# Designing a minibinder against CLUMA_CG000082

The target was CLUMA_CG000082, isoform A, from Chironomidae.

Target sequence: MNSEEEVPFWIPFHGEIIPKNTVKGGKENNQKLYIGRSHHHGSLTPGKVLESERNCIIPWGTISNVKEDFEILICSTNYNWVAAENGSVPINAFPAGHSEQGETLFIGRVFHEGSLIVGKIQQSHRVCYIPHNDEELNFCKYEVLVV

Starting binder sequence: QRRRSASFAEDERELEREMAEAEEEFRAFLRENADAIEADPSILVAAIWGLIDKQQSLIRKFYEKHGIKIPRGFYAERFRPLLRLLRRLRRLNQ

Predicted structure:
Amino acid sequence: MNSEEEVPFWIPFHGEIIPKNTVKGGKENNQKLYIGRSHHHGSLTPGKVLESERNCIIPWGTISNVKEDFEILICSTNYNWVAAENGSVPINAFPAGHSEQGETLFIGRVFHEGSLIVGKIQQSHRVCYIPHNDEELNFCKYEVLVV
Amino acid sequence: QRRRSASFAEDERELEREMAEAEEEFRAFLRENADAIEADPSILVAAIWGLIDKQQSLIRKFYEKHGIKIPRGFYAERFRPLLRLLRRLRRLNQ
């Protein structure tokens, strides 16, 4: 195979300039959201990265959790968002981490109150969780990041 | 030709060891979960990405420590067999 495709990858983010090809996950309060993930209580949990605050906010344990130590997702190749519901993900969904019990977590996003917010999909819970206003909200309908 | 430090050579051997360990862990996972994977191929997809993620992180850490820029297309070439398998799995399960 002579493919020129790039591989999606995670890099530690230290508050510098947002790298080229950082995956745009949404928009909230007139700022772009990128996709991050961070370790938290034995999980590796995806969430939103706020361009202006330079931190990552992940949904875990009924609340939004602000993380200063996190990775940001880079991808220069084609990726897409596919509608799904009730915990389902297509075969080509991009796995981003795992729950504290080892269940794979996928990247999802939800349009909510005028914002498009990145979070985690946990299939056994049948929802996408998003961090919003210090809470962990859940939705049975969402979009899934596919590669 | 630039001479490489003893630290570089030691780190390179450690990288090779860690890469091989990740690959062996992946193979062990496949053996131990063969029935589950047959029933749900998405388990294999996640495992493949897990291996790519782990090995990519190891390579990046090594290159960053030694100030070496990763060339364009490096990861795509390095992980070509796994990426082909991912594409095949996607095709077979659509």
């Amino acid at each position: 195979m002579n493919s020129e495709e790039e591989v999606p990858f995670w890099i530690p983010f230290h508050g510098e300039i947002i790298p080229k090809n950082t995956v745009k996950g949404g928009k909230e309060n007139n700022q772009k959201l990128y996709i991050g993930r961070s370790h938290h209580h034995g999980s590796l949990t995806p969430g939103k990265v706020l361009e202006s605050e330079r931190n990552c906010i992940i949904p875990w344990g009924t609340i939004s959790n602000v993380k200063e130590d996190f990775e940001i997702l880079i991808c220069s190749t084609n990726y897409n968002w596919v509608a799904a519901e009730n915990g389902s993900v297509p075969i080509n969904a991009f796995p981003a981490g795992h729950s504290e019990q080892g269940e794979t977590l996928f990247i999802g996003r939800v349009f909510h109150e005028g914002s498009l917010i990145v979070g985690k999909i946990q299939q056994s819970h049948r929802v996408c969780y998003i961090p919003h206003n210090d809470e962990e909200l859940n939705f049975c309908k969402y979009e899934v990041l596919v590669v | 030709q630039r001479r490489r430090s003893a630290s570089f050579a030691e780190d390179e051997r450690e990288l090779e060891r860690e890469m091989a360990e990740a690959e062996e862990e992946f193979r062990a996972f496949l053996r131990e979960n063969a029935d589950a994977i047959e029933a749900d191929p998405s388990i294999l997809v996640a495992a493949i990405w897990g291996l790519i993620d782990k090995q990519q992180s190891l390579i990046r850490k090594f290159y960053e420590k030694h100030g070496i820029k990763i060339p364009r297309g490096f990861y795509a070439e390095r992980f070509r067999p796994l990426l082909r398998l991912l594409r095949r799995l996607r095709r077979l399960n659509q």

Nothing was measured in the laboratory: every structure and every effect on binding described here was computed.

## 1. P41E/R72H/G73A

In this binder, P41E/R72H/G73A was predicted to reduce binding sharply. Position 41, in helix 2, only grazed target I91 as either residue. In the binder's loop, R72 and G73 had brushed target E6; H72 instead packed against target F9, and A73 made no steady contact. These changes did not explain the loss, although replacing a flexible glycine may have strained the loop. The starting design remained the parent.

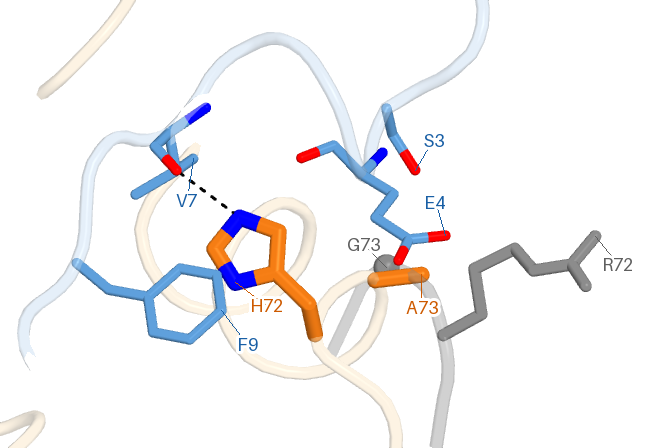
R72H and G73A near target S3, E4, V7 and F9, with the old binder laid onto the new pose, old side chains gray, new ones orange and target residues blue. Dashes in these pictures mark polar contacts in a single prediction; the description keeps to bonds found in a majority of the models.

## 2. R60Q/A76M/R90H

As modelled, R60Q/A76M/R90H was a large loss for binding. In the parent, R60 of helix 2 lay against target I11. In helix 3, A76 skimmed target E5, E6 and V7, and R90 rested on target N92. The variant could not be placed reliably on the target, so no single mutation could be blamed. It was discarded.

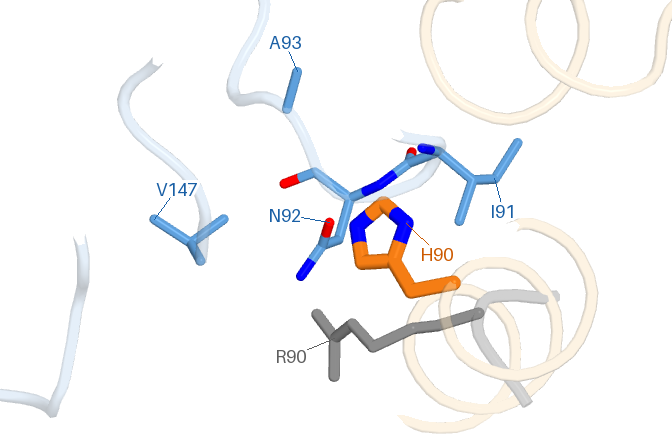
R90H near target I91, N92, A93 and V147, with the variant laid onto the parent's pose.

## 3. L83F/R84Q

When L83F/R84Q was examined, predicted binding was diminished. Both positions lay in helix 3. F83 packed against target V7, as leucine had, while position 84 made no lasting contact before or after. A rigid aromatic ring may have fitted less well beside the valine, but the contacts did not show this. The parent was retained.

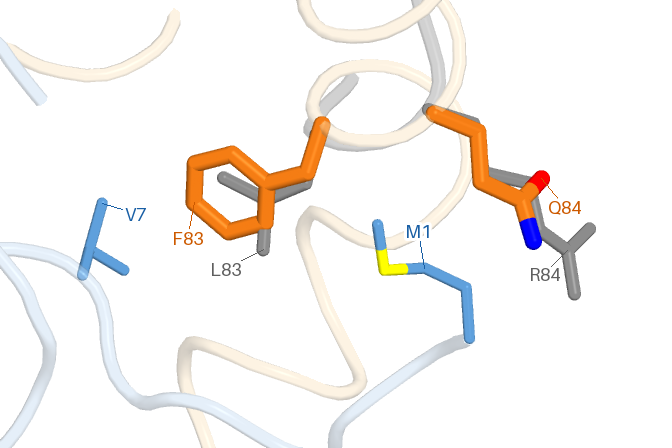
L83F and R84Q with target M1 and V7.

## 4. R84E/R87K

R84E/R87K did not appreciably alter predicted binding. Neither helix 3 position held a steady contact with the target in either design. Since position 84 tolerated even a charge reversal, L83F became the likelier cause of the previous loss. Neither mutation was kept.

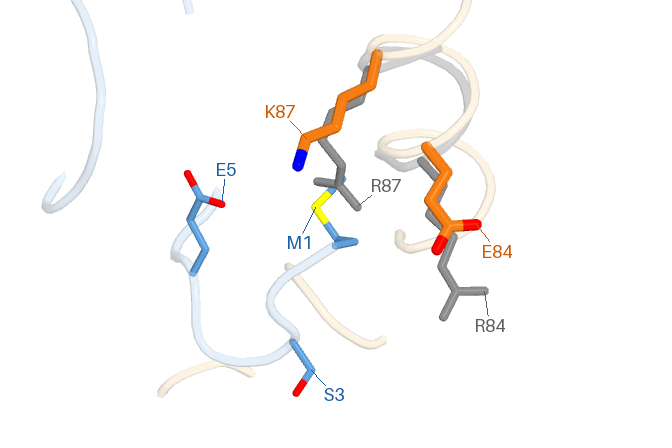
R84E and R87K with target M1, S3 and E5.

## 5. K69E/L83M

By the prediction, K69E/L83M was a large gain for binding. Position 69, in the binder's loop, had no stable contact as lysine or glutamate. M83 preserved the packing against target V7, and binder R90 gained a contact with target I91. Flexible methionine may have settled against V7 better than leucine or phenylalanine, but its effect could not be separated from the charge reversal at 69. This variant became the parent.

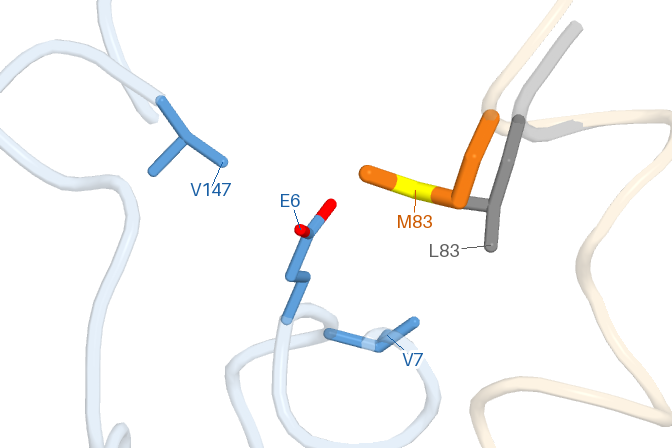
L83M with target E6, V7 and V147.

## 6. D53S/Y75F

With D53S/Y75F, computed binding was greatly diminished. D53, in helix 2, had formed a salt bridge with target R37, whereas the small, neutral serine made no steady contact. Y75, in helix 3, had packed against target V7 and F9, but phenylalanine only grazed V7. Binder R60 also shifted onto target F9, losing its packing on target P12 and its salt bridge with target E71. Either mutation could have loosened the interface, and both were dropped.

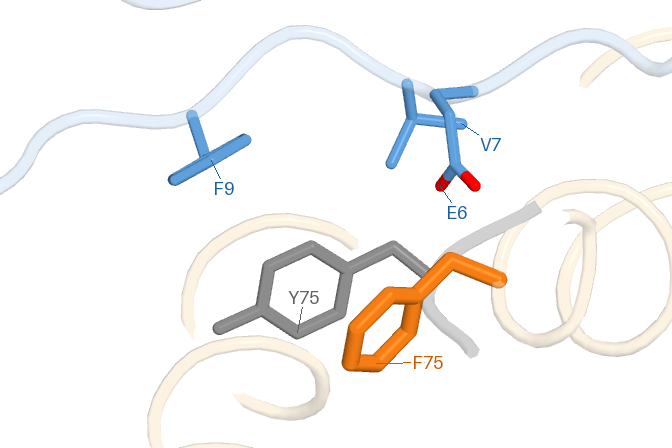
Y75F with target E6, V7 and F9.

## 7. P41W/R80S

In this binder, P41W/R80S was predicted to reduce binding. Despite its size, W41 made only the same glancing contact with target I91 as proline. R80, in helix 3, had paired with the negative charge of target E4, and serine lost that salt bridge. The cost could have come from the missing ion pair or from replacing the proline. The parent stood.

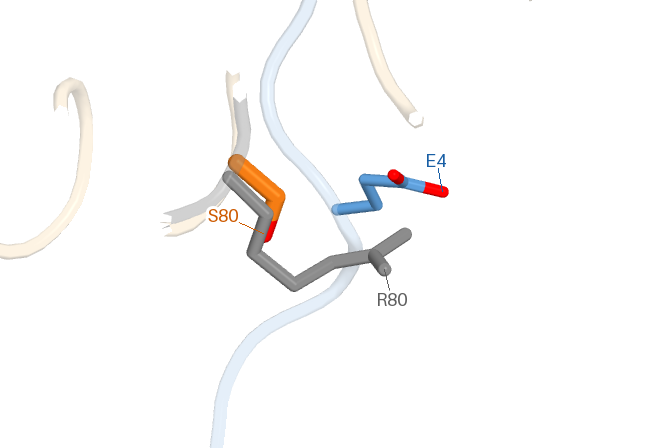
R80S with target E4.

## 8. E24R/R72K

As modelled, E24R/R72K made little difference to binding. Position 24 in helix 1 and position 72 in the loop had no persistent contact with the target before or after, which fitted their tolerance of these mutations. The variant was not carried forward.

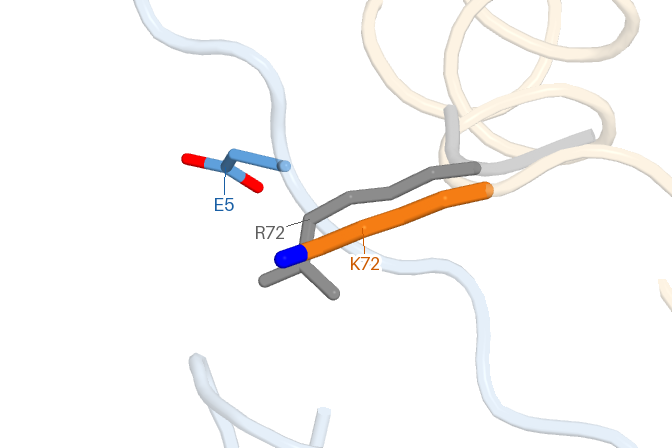
R72K with target E5.

## 9. W49M/Q56M/R90V

When W49M/Q56M/R90V was examined, predicted binding fell steeply. In the parent, W49 of helix 2 covered a hydrophobic patch formed by target V7, P8, F94, P95 and V147. Binder Q56 hydrogen-bonded to the backbone of target P8 and lay against target F9, while binder R90 rested on target I91 and N92.

The variant had no dependable binding arrangement and was discarded. Methionine offers neither tryptophan's broad ring nor glutamine's amide, and valine lacks arginine's reach, so any of the mutations might have contributed.

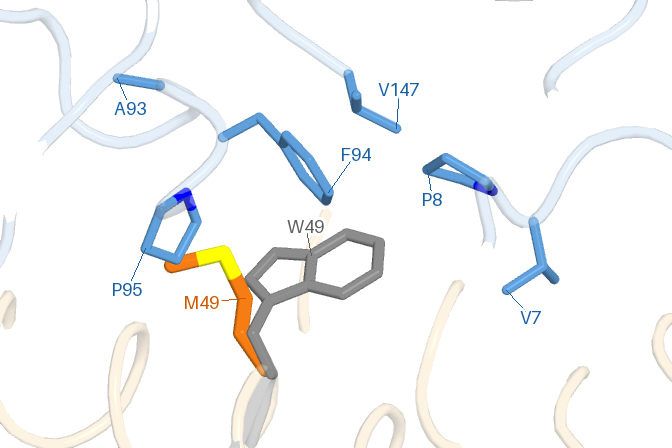
W49M near target V7, P8, A93, F94, P95 and V147, with the variant laid onto the parent's pose.

## 10. W49Y/D53Y

W49Y/D53Y was predicted to weaken binding severely. It put a smaller, more polar ring at the hydrophobic patch held by binder W49, and a bulky, neutral one in place of the aspartate paired with target R37. Again, the binder could not be positioned with confidence. Both variants lacking W49 had now fared this way, suggesting an anchoring role, although neither changed it alone. The parent was retained.

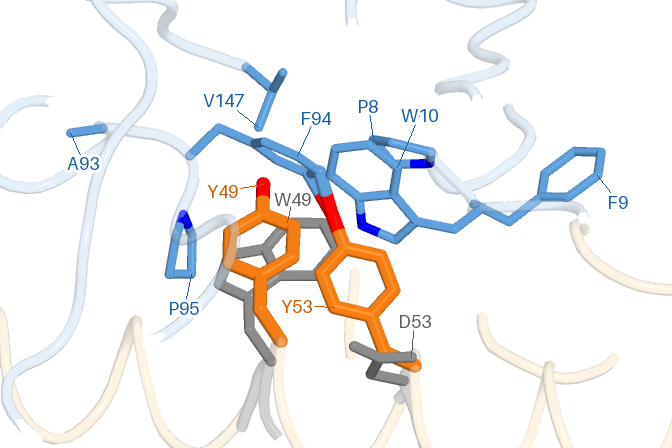
W49Y and D53Y with target P8, F9, W10, A93, F94, P95 and V147.

## 11. E16L/V45N/R90K

By the prediction, E16L/V45N/R90K was a gain for binding. Position 16, in helix 1, had no steady contact either way. V45, in helix 2, had simply packed against target I91. N45 packed against target I91 and N92 and added hydrogen bonds to the backbone of target I91 and A93. K90 kept the contact with N92 but gave up I91, which binder P41 and S42 now met.

An amide can pair with exposed loop backbone as valine cannot, making V45N a plausible but unproven source of the gain. All three mutations entered the parent.

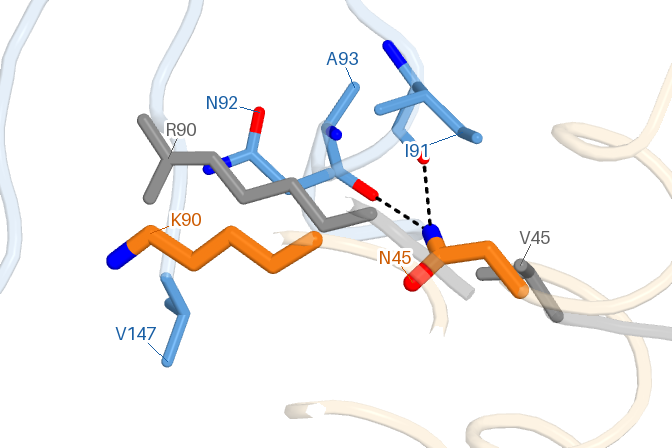
V45N and R90K with target I91, N92, A93 and V147.

## 12. D53Q/S57T

With D53Q/S57T, computed binding was diminished. Q53 exchanged the salt bridge with target R37 for hydrogen bonds to R37 and the backbone of target P95. Position 57, one turn along helix 2, made no lasting contact as either residue. The lost charge might have mattered, or the branched threonine might have suited the helix poorly; the contacts could not decide. The variant was set aside.

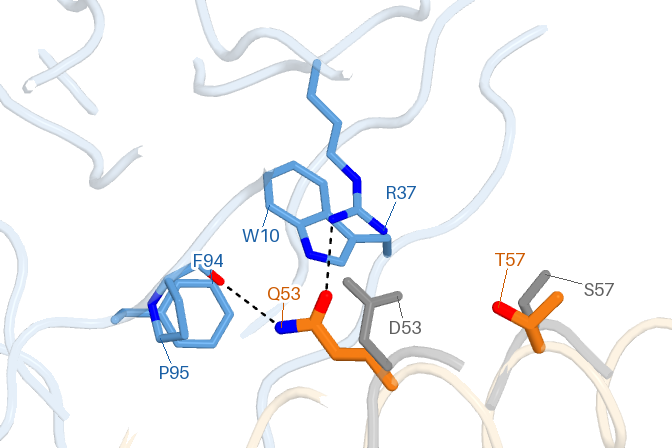
D53Q and S57T with target W10, R37, F94 and P95.

## 13. Q56L/R72M

In this binder, Q56L/R72M was predicted to reduce binding sharply. L56 still lay against target F9 but could not hydrogen-bond to the backbone of target P8. M72 lost only a faint contact with target N2. Binder Y75 and A76 gained backbone hydrogen bonds with target E6, and Y75 also packed against it, without rescuing the variant. The missing amide at 56 seemed the likelier cause. The parent was unchanged.

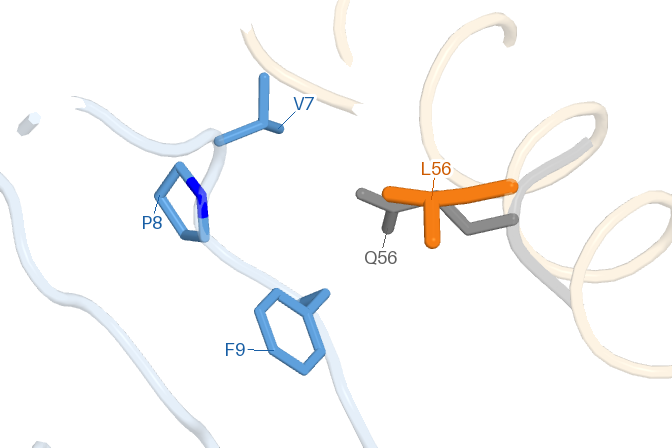
Q56L with target V7, P8 and F9.

## 14. D53E/R80Y

As modelled, D53E/R80Y was about neutral for binding. The longer glutamate preserved the salt bridge with target R37. R80 had no steady contact in this parent, nor did tyrosine, suggesting that its earlier pairing with target E4 was dispensable here. Binder P41, S42 and N45 stopped packing against target I91 at no evident net cost. Neither mutation was adopted.

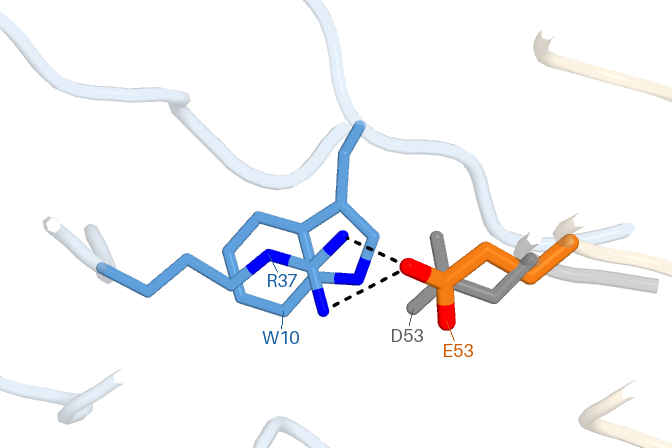
D53E with target W10 and R37.

## 15. A46I/D53Q

When A46I/D53Q was examined, predicted binding was enhanced. A46, in helix 2, had reached only target P95, whereas isoleucine also packed against T104 and F106 in a target strand. Q53 again replaced the salt bridge with hydrogen bonds to target R37 and the P95 backbone. Binder P41, S42 and N45 lost their packing against target I91.

Because D53Q had also appeared in the weaker variant 12, the added hydrophobic coverage of I46 was the more plausible benefit, though neither mutation was tested alone. Both passed into the parent.

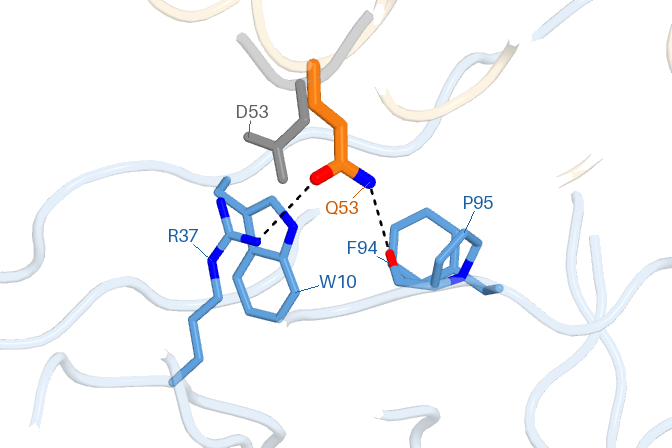
D53Q with target W10, R37, F94 and P95.

## 16. Q56V/R60Y

Q56V/R60Y was predicted to reduce binding. Like leucine, V56 kept the contact with target F9 but lost the hydrogen bond to the target P8 backbone. R60 had hydrogen-bonded to the backbone of target W10, packed against target P12 and formed a salt bridge with target E71. Y60 only packed against target I11 and P12. Binder Q53 lost its hydrogen bonds too. Packing alone apparently could not replace this polar network, and the parent was retained.

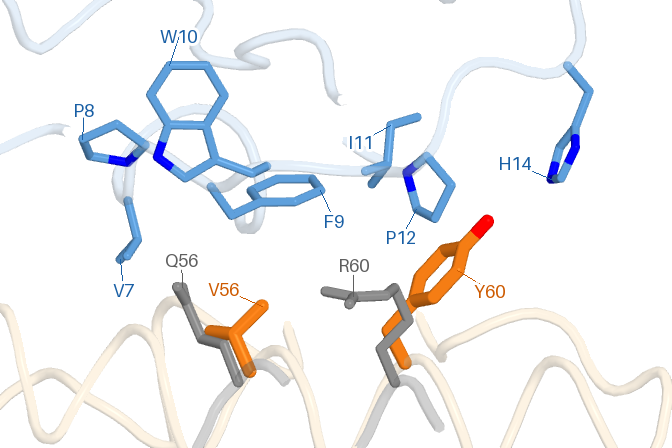
Q56V and R60Y with target V7, P8, F9, W10, I11, P12 and H14.

## 17. E64A/R87K

By the prediction, E64A/R87K left binding essentially unchanged. E64, in helix 2, had only brushed target P12, so alanine gave up little. In this parent R87 formed a salt bridge with target E5, which lysine preserved while also packing against that residue. Binder R80 regained its salt bridge with target E4, without a clear benefit. The mutations were not kept.

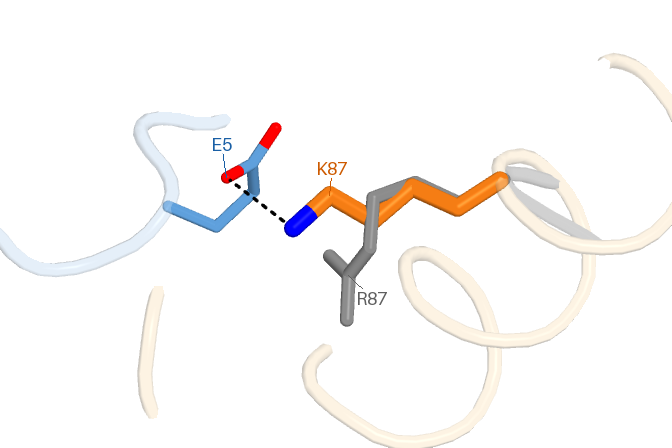
R87K with target E5.

## What the target wanted from a binder

The best design was variant 15, carrying E16L/V45N/A46I/D53Q/K69E/L83M/R90K. Its interface was modelled with confidence, and its predicted binding far exceeded that of the starting design.

Final binder sequence: QRRRSASFAEDERELLREMAEAEEEFRAFLRENADAIEADPSILNIAIWGLIQKQQSLIRKFYEKHGIEIPRGFYAERFRPLMRLLRRLKRLNQ

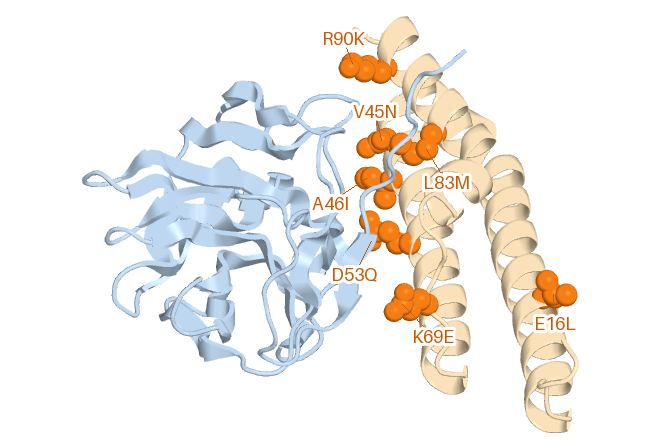
The final complex, with the target pale blue, the binder pale orange and side chains that differ from the start shown as orange spheres.

The predictions favored a hydrophobic center on binder helix 2, with tryptophan at 49 covering target V7, P8, F94, P95 and V147, and isoleucine at 46 reaching target P95, T104 and F106. Around it, they favored polar side chains that could bond to exposed target backbone: N45 to I91 and A93, Q56 to P8, and R60 to W10, with the arginine also pairing with target E71. Position 53 needed a partner for target R37, which aspartate, glutamate or glutamine could supply.

On binder helix 3, the favored design placed Y75 against target V7 and F9, M83 against V7, and a positive side chain at 87 beside target E5. Binder L89, K90 and N93 lay along the target's I91 and N92.

The predictions argued against replacing binder W49 or R60, making position 56 hydrophobic, putting serine or tyrosine at 53, or placing phenylalanine at 75 or 83. Because every variant combined mutations, these preferences remained inferences about the individual positions.